# Fitting a minibinder to the MH2 domain of daf-3

How does a small helical protein cover an oily surface while satisfying the charged and polar groups scattered through it? That is the problem posed by this site on the MH2 domain of daf-3, a Smad protein from Caenorhabditis elegans. Aromatic rings and methionines lie close to arginine, lysine and aspartate, which are costly to take out of water without a partner.

The target sequence: WGTIVYYEKNLQIGEKKCSRGNFHVDGGFICSENRYSLGLEPNPIREPVAFKVRKAIVDGIRFSYKKDGSVWLQNRMKYPVFVTSGYLDEQSGGLKKDKVHKVYGCASIKTFGFNVSKQIIRDALLSKQMATMYLQGKLTPMNYIYEKKTQEELRREATRTTDSLAKYCCVRVSFCKGFGEAYPERPSIHDCPVWIELKINIAYDFMDSICQYITNCFEPLGME

The starting binder, 77 residues long: GLKFEALLFGDDYDDVKSLYEFLVKNKGTRPPDEVAVDFFKNNDVKNWAVVFLFHMIALKQGLEHAKKILEELEKQQ

Here is the predicted structure of the unmutated complex.
């Protein structure tokens, strides 16, 4: 149902496919169908702080993949984890992007909801298509809908990339070390010594499928 | 088959159903694009771009195919 990619700063160390509904990421040395144990992952250039964080993981975290396409995270550590996702940004009103959520030991958080994420992805890609058609003079007779939009808004919508929407398909978790506005020494998760990205299959599959579907639906008939 | 379209339009069932019924009622009276413009000018929909996508499906694949999508959506309500 997903793939976990393990990073130390900008270096990809390893990855593991999530095949079980309850999936653990911990500091141990034994992987299984329901477990990614980071203790086995080597890094010849590992920083001293990464060694310290890896020792602190121990029981780690648990992802729970629900039948409705929701993903919950339980922190099983005594130290906090720091979580971001496009889903969490939307649940916070969407005003501040990349808001970082501190999850204390024993706490759980819903990190992803498919119904929310699919709607956001769909609406963004349709908005891109409509803005592109409007700027090309191809939205007639529906062009009146766009009369009140500024040129800046239209260009922003038309130039939106699938990379900018990837955050609605994944969950990022930093172990022990926070990032973003509250931590000036680590402005990005890429400055964190030990972190993971959970990639969620149904969301990526939906994004790929809808991109193709929209393109095909608005493609001119090839009868010229 | 139609499970992707059901996933795509599920949250907009009432609006896409209203468009479909309007297209059927006005079939053969005017160009489909003019019929669609009248619908959007006279009806508030939650997301116009989603309903417009459904219109494009009806244009390219026919009203019978659009009806099958609605029937699949009804099963999931």
């Amino acid at each position: 149902w997903g793939t976990i990619v393990y990073y130390e700063k900008n270096l990809q160390i390893g990855e593991k496919k999530c095949s079980r509904g309850n999936f653990h990421v911990d500091g141990g040395f034994i992987c299984s169908e329901n477990r990614y144990s980071l203790g086995l992952e080597p890094n010849p250039i590992r920083e001293p702080v990464a060694f310290k964080v890896r020792k602190a993981i121990v029981d780690g975290i648990r992802f729970s993949y629900k039948k409705d396409g929701s993903v919950w995270l339980q922190n099983r550590m005594k130290y906090p984890v720091f979580v971001t996702s496009g889903y969490l940004d939307e649940q916070s009103g969407g005003l501040k992007k990349d808001k970082v959520h501190k999850v204390y030991g024993c706490a759980s958080i819903k990190t992803f909801g498919f119904n929310v994420s699919k709607q956001i992805i769909r609406d963004a890609l349709l908005s891109k298509q409509m803005a592109t058609m409007y700027l090309q003079g191809k939205l007639t007779p529906m062009n009146y809908i766009y009369e009140k939009k500024t040129q800046e808004e239209l260009r922003r919508e038309a130039t939106r990339t699938t990379d900018s929407l990837a955050k609605y398909c994944c969950v990022r978790v930093s172990f022990c070390k926070g990032f973003g506005e509250a931590y000036p020494e680590r402005p990005s998760i890429h400055d964190c010594p030990v972190w993971i990205e959970l990639k969620i299959n149904i969301a990526y599959d939906f994004m790929d499928s809808i991109c193709q579907y929209i393109t095909n639906c608005f493609e001119p008939l090839g009868m010229e | 088959g139609l499970k992707f379209e059901a996933l795509l339009f599920g949250d907009d069932y009432d609006d896409v159903k209203s468009l479909y019924e309007f297209l059927v009622k006005n079939k053969g009276t005017r160009p489909p694009d003019e019929v669609a413009v009248d619908f959007f000018k006279n009806n508030d929909v939650k997301n116009w771009a989603v309903v417009f996508l459904f219109h494009m499906i009806a244009l390219k694949q026919g009203l019978e195919h659009a009806k099958k999508i609605l029937e699949e959506l009804e099963k999931q309500q």

Every structure and every change in binding described here comes from computation, and none from experiment. We rank each candidate against the parent sequence, meaning the best design so far.

## Helices 1 and 3

Categorise the expected effect of L8I+F40I+Q61K: affinity-enhancing, affinity-reducing or affinity-neutral?

Prediction: affinity-enhancing. On binder helix 1, I8 does what leucine does, lying against the target's R122, I210 and Y213, with a backbone hydrogen bond to R122. On helix 3, I40 keeps the phenylalanine's contact with target M142, which binder V37 now reaches too. On helix 4, K61 grazes target Y213, where glutamine has no lasting partner, and binder F52 trades M142 for target L139.

These modest shifts do not clearly explain the gain. All three mutations enter the parent sequence.

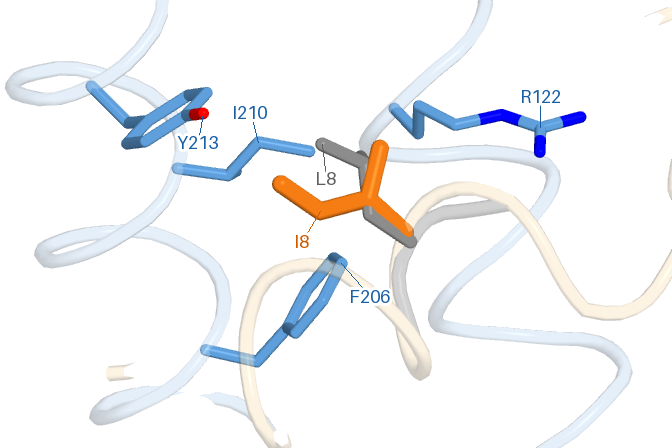
L8I beside target R122, F206, I210 and Y213, with the old side chain in gray, the new one in orange and the target's residues in blue. These views use one predicted model apiece and draw its polar contacts as dashes; the text counts only contacts that most of the models share.

## The start of helix 4, with helices 1 and 3

Is F4D+L7T+W48I+K61V predicted to bind more strongly than the parent sequence?

Prediction: no, far more weakly. Binder F4 rests on the target's F206, S209, I210 and Y213, and aspartate holds none of them. T7 gives up the leucine's contacts with target F114 and F206 and only brushes K118. At the start of helix 4, W48 spans target M130, M142, I145 and Y146, whereas isoleucine reaches just I145. V61 loses the faint touch on Y213.

Stripping two hydrophobic patches at once is the likely cause, though we cannot divide the blame.

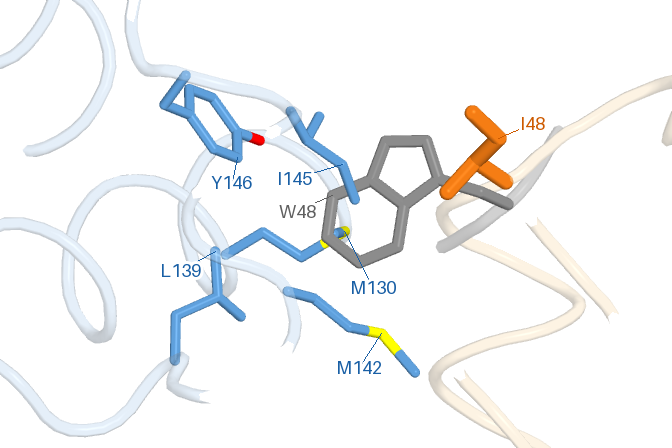
W48I with target M130, L139, M142, I145 and Y146.

How would you classify I40L+W48P+K61Q in the model: affinity-enhancing, affinity-reducing or neutral?

Prediction: probably affinity-reducing. P48 keeps target M142 and I145 but lacks the tryptophan's reach to M130 and Y146. L40 leaves M142 for target Y144, adding a backbone hydrogen bond, while Q61 skims Y213 as lysine does. Binder L7, though unchanged, loses target F114 and F206. The new hydrogen bonding may not repay the lost nonpolar contact, and the parent sequence stays.

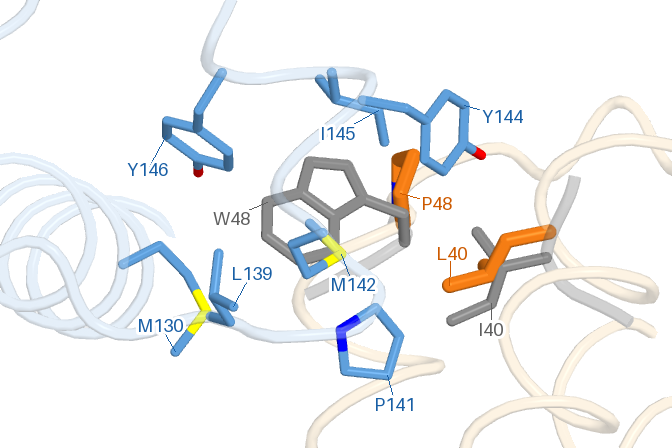
W48P+I40L with target M130, M142, Y144, I145 and Y146.

Should we expect any binding benefit from L7Y+W48L+A49F?

Prediction: none, and the liability is large. Y7 keeps the leucine's neighbours, target F114, K118 and F206, but loses the backbone hydrogen bond to K118. L48 retains only I145 from the tryptophan's patch. Next door, F49 extends beyond the alanine's contact with target L126 to D123, S127 and M130, while binder V50 loses L126 and binder L53 loses target C217. A bulky ring may win contacts at its neighbours' expense, but this combination cannot establish that.

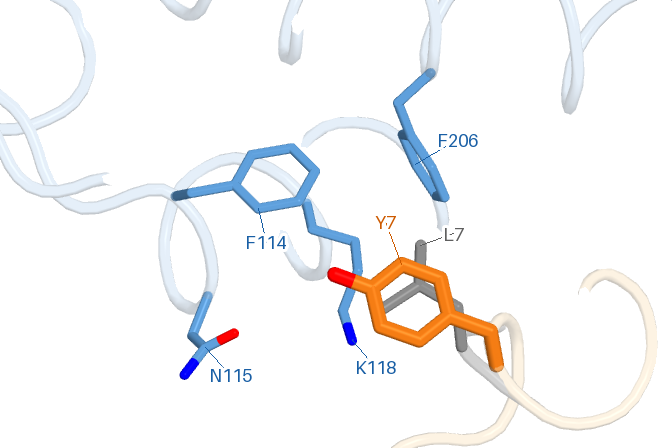
L7Y with target F114, N115, K118 and F206.

Which predicted category fits D12E+I40L+W48P: affinity-enhancing, affinity-reducing or affinity-neutral?

Prediction: affinity-reducing, with some doubt. In the loop after binder helix 1, E12 preserves the aspartate's salt bridge to target R122. L40 again moves from target M142 to Y144, P48 covers only M142 and I145, and binder L7 again slips off target F114 and F206. The repetition casts more suspicion on I40L+W48P than on the longer acid.

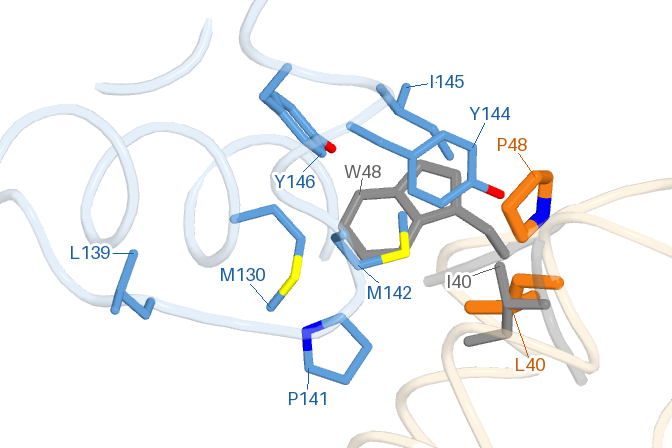
W48P+I40L among target M130, P141, M142, Y144, I145 and Y146.

Is L7E+V37A+I40L+W48P a stronger binder than the parent sequence, as modelled?

Prediction: no, weaker. E7 forms a salt bridge with target K118 but abandons the rings of F114 and F206. On helix 3, A37 keeps target P141 and loses M142, while L40 stays on M142 this time. P48 touches only target I145. An ion pair competes with water, so it plausibly returns less than the hydrophobic burial given up here.

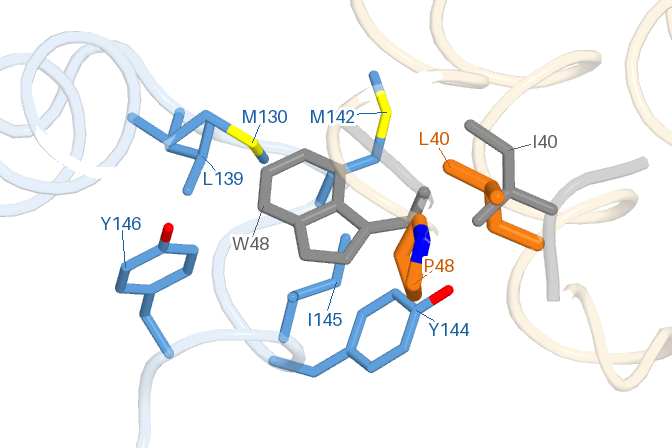
W48P+I40L near target M130, L139, M142, Y144, I145 and Y146.

## Along helix 4 and across to helix 1

Would you classify the computed effect of G1M+P31D+A49P+F52Y as affinity-enhancing, affinity-reducing or neutral?

Prediction: neutral. At the binder's N-terminus, M1 finds target Y213, which glycine does not hold, and loop position 31 has no steady partner either way. P49 adds target M130 to the alanine's L126; proline is often tolerated in a helix's first turn. Y52 sits against target M130, L139 and F218, just as phenylalanine does. The extra contacts bring no evident gain, and nothing is carried forward.

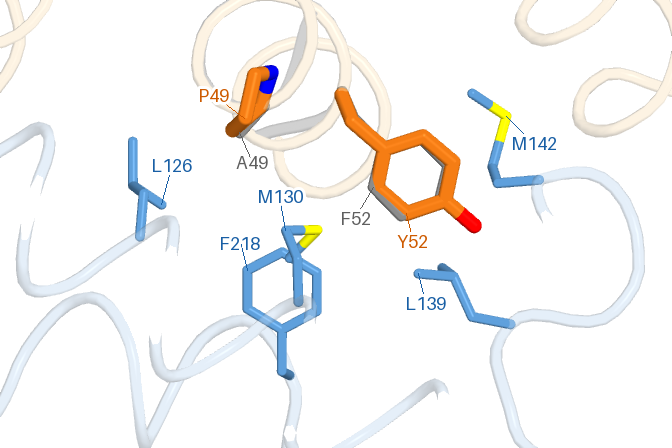
F52Y+A49P with target L126, M130, L139, M142 and F218.

Is any binding benefit predicted from F4L+D12E+A49D?

Prediction: no benefit, no harm. L4 loses target I210 but keeps F206, S209 and Y213, so leucine covers much of the patch that aspartate vacates. E12 maintains the salt bridge to target R122. D49 stays on target L126 and adds a hydrogen bond to Y146, while binder W48 loses M130 and M142. Gains and losses may simply cancel.

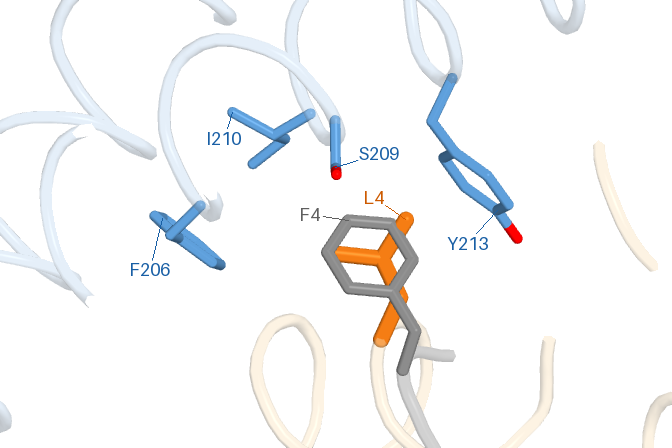
F4L with target F206, S209, I210 and Y213.

Categorise L7M+W48P+I57T by its expected effect: affinity-enhancing, affinity-reducing or affinity-neutral?

Prediction: affinity-neutral. Flexible, nonpolar M7 keeps target F114 and F206 and the backbone hydrogen bond to K118. On helix 4, T57 turns a nonpolar contact with target Y213 into a hydrogen bond. P48 holds only target I145, yet the candidate keeps pace with the parent sequence, which remains in place. The cost of losing the tryptophan seems to depend on the accompanying mutations.

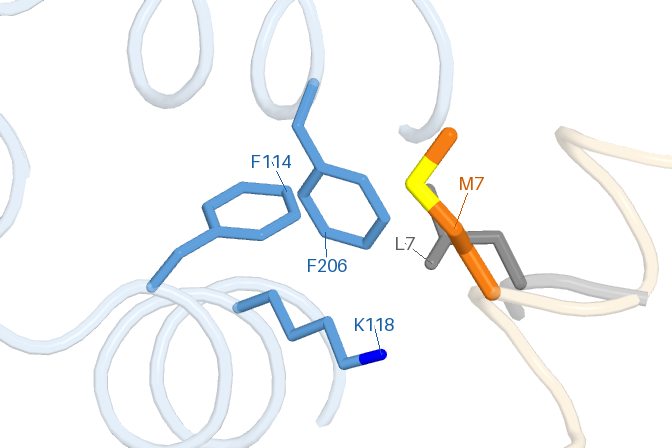
L7M with target F114, K118 and F206.

## Around target M142 and Y213

Would you expect a binding benefit from L7M+A36F+L73I?

Prediction: yes, a slight benefit. M7 preserves the leucine's contacts with target F114, K118 and F206. On helix 3, F36 reaches target M142, which alanine does not, although binder V37 lets go of it. Position 73, on helix 5, has no lasting target contact before or after.

Aromatic rings pair well with methionine, making F36 a plausible contributor, but no candidate isolates it. All three mutations join the parent sequence.

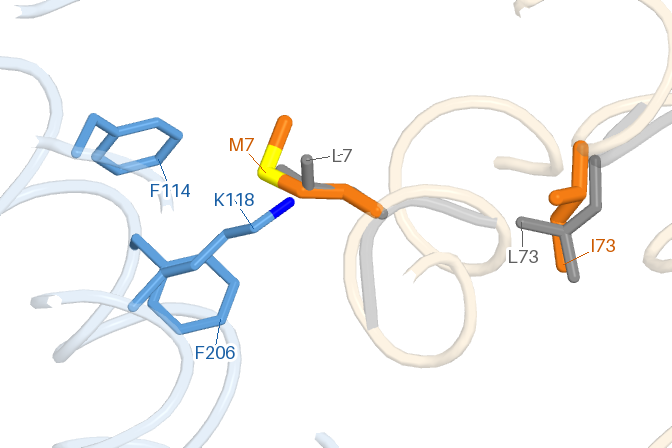
L7M+L73I, with target F114, K118 and F206 drawn.

How do you classify the modelled W48P+A49P+I57T variant: affinity-enhancing, affinity-reducing or neutral?

Prediction: neutral. P48 shrinks the tryptophan's footprint to target I145, while P49 keeps L126 and adds M142. T57 exchanges the isoleucine's contacts with target Y213 and C217 for a hydrogen bond to Y213. Binder F36 and I40 pick up target P141 and Y144 respectively, which may help offset the missing ring. The parent sequence is unchanged.

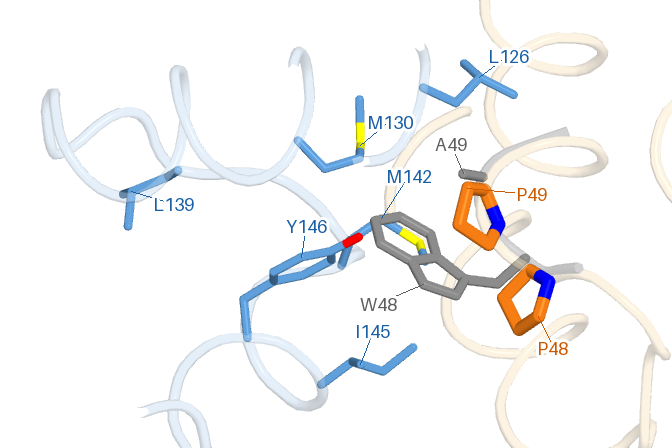
W48P+A49P with target L126, M130, L139, M142, I145 and Y146.

Any computed binding benefit from F4L+D12N+A49P+I57T?

Prediction: yes, a small one. Uncharged N12 gives up the salt bridge and scarcely meets target R122, but binder D11 takes over that pairing and also hydrogen-bonds to target Q119. L4 keeps the phenylalanine's partners except I210. P49 adds target M130 to L126, and T57 again replaces nonpolar contact with a hydrogen bond to Y213.

F4L, A49P and I57T each appear in neutral candidates too, so the gain may come from the rearranged loop contacts or from the combination. All four pass into the parent sequence.

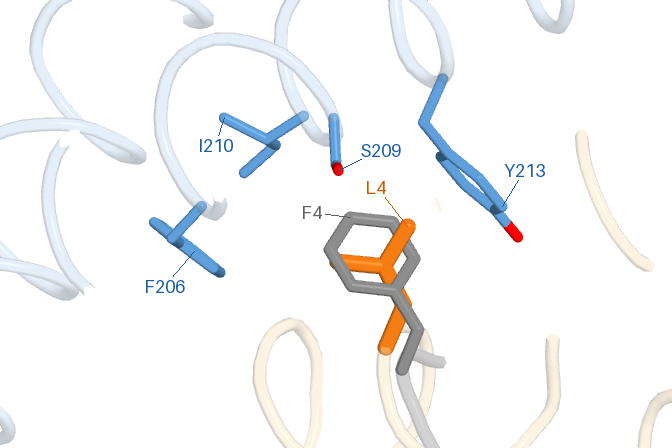
F4L against target F206, S209, I210 and Y213.

Does E5I+F36V+P49I come out as a stronger predicted binder than the parent sequence?

Prediction: no, a weaker one. On helix 1, I5 still lies on target Y213 but cannot make the glutamate's hydrogen bond, and neighbouring L4 loses target F206, S209 and Y213. V36 falls short of target M142, which phenylalanine reaches. I49 meets target L126 and M130 as proline does. The contacts therefore point toward helices 1 and 3, without clearing position 49.

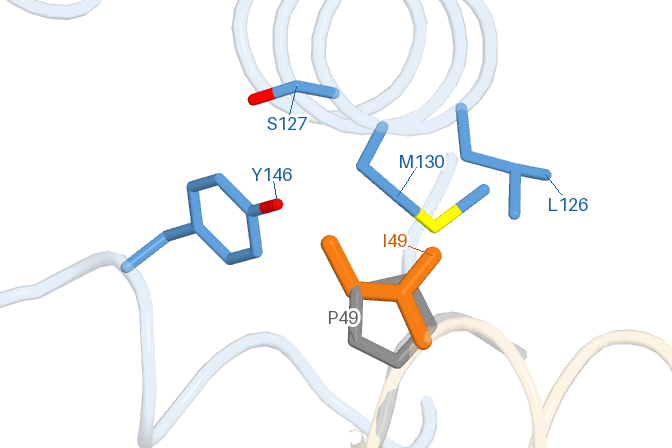
P49I with target L126, S127, M130 and Y146.

Where do you expect N12E+W48P+F52Y to fall: affinity-enhancing, affinity-reducing or affinity-neutral?

Prediction: affinity-neutral. E12 forms a salt bridge with target R122 as binder D11 loses its own, so one acid replaces another. P48 retains only target I145. Y52 keeps target M130, M142 and F218 and swaps L139 for T140 and P141, perhaps compensating along that loop. These mutations are not kept.

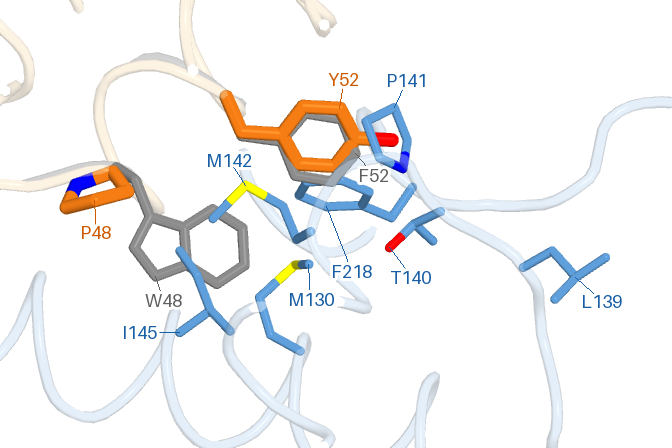
F52Y+W48P with target M130, L139, T140, P141, M142, I145 and F218.

## The whole interface

The best design in the series carries F4L+L7M+L8I+D12N+A36F+F40I+A49P+I57T+Q61K+L73I. It is predicted to bind far better than the start, and its interface is modelled with confidence.

Its sequence: GLKLEAMIFGDNYDDVKSLYEFLVKNKGTRPPDEVFVDFIKNNDVKNWPVVFLFHMTALKKGLEHAKKILEEIEKQQ

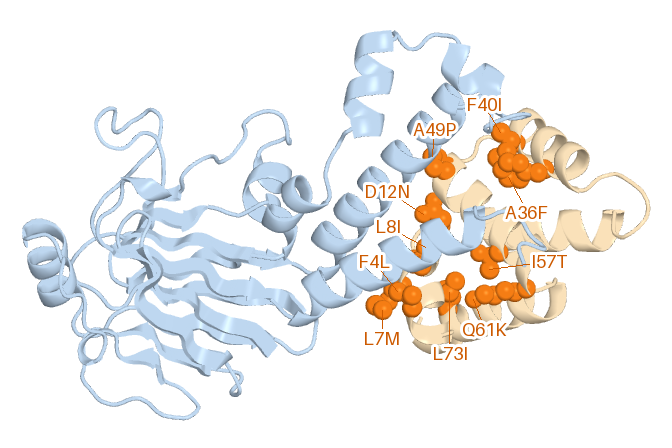
The final complex, with the target in pale blue, the binder in pale orange and the side chains that differ from the start as orange spheres.

So what does this target want? On binder helix 1, the predictions favor nonpolar side chains at positions 4, 7 and 8, covering target F114, F206, I210 and Y213. Leucine or phenylalanine serves at 4, and methionine or leucine at 7. The favored design also offers Y213 hydrogen bonds from E5 and T57, and keeps a loop acid beside target R122, a role that position 11 or 12 can fill.

On helices 3 and 4, the predictions favor broad hydrophobic cover: binder F36 and I40 on target M142, and binder P49, V50, F52, L53 and M56 across target L126, M130 and F218. Tryptophan has the widest reach at 48, although proline is tolerated in some combinations.

They disfavor candidates that put aspartate at 4, or threonine, glutamate or tyrosine at 7, along with those that shrink W48 to leucine or isoleucine, pair W48P with I40L, or replace E5 and F36 together. Each warning rests on mutations made in groups, so the safest reading is that the predictions favor keeping the oily patches covered and giving the polar groups between them a partner.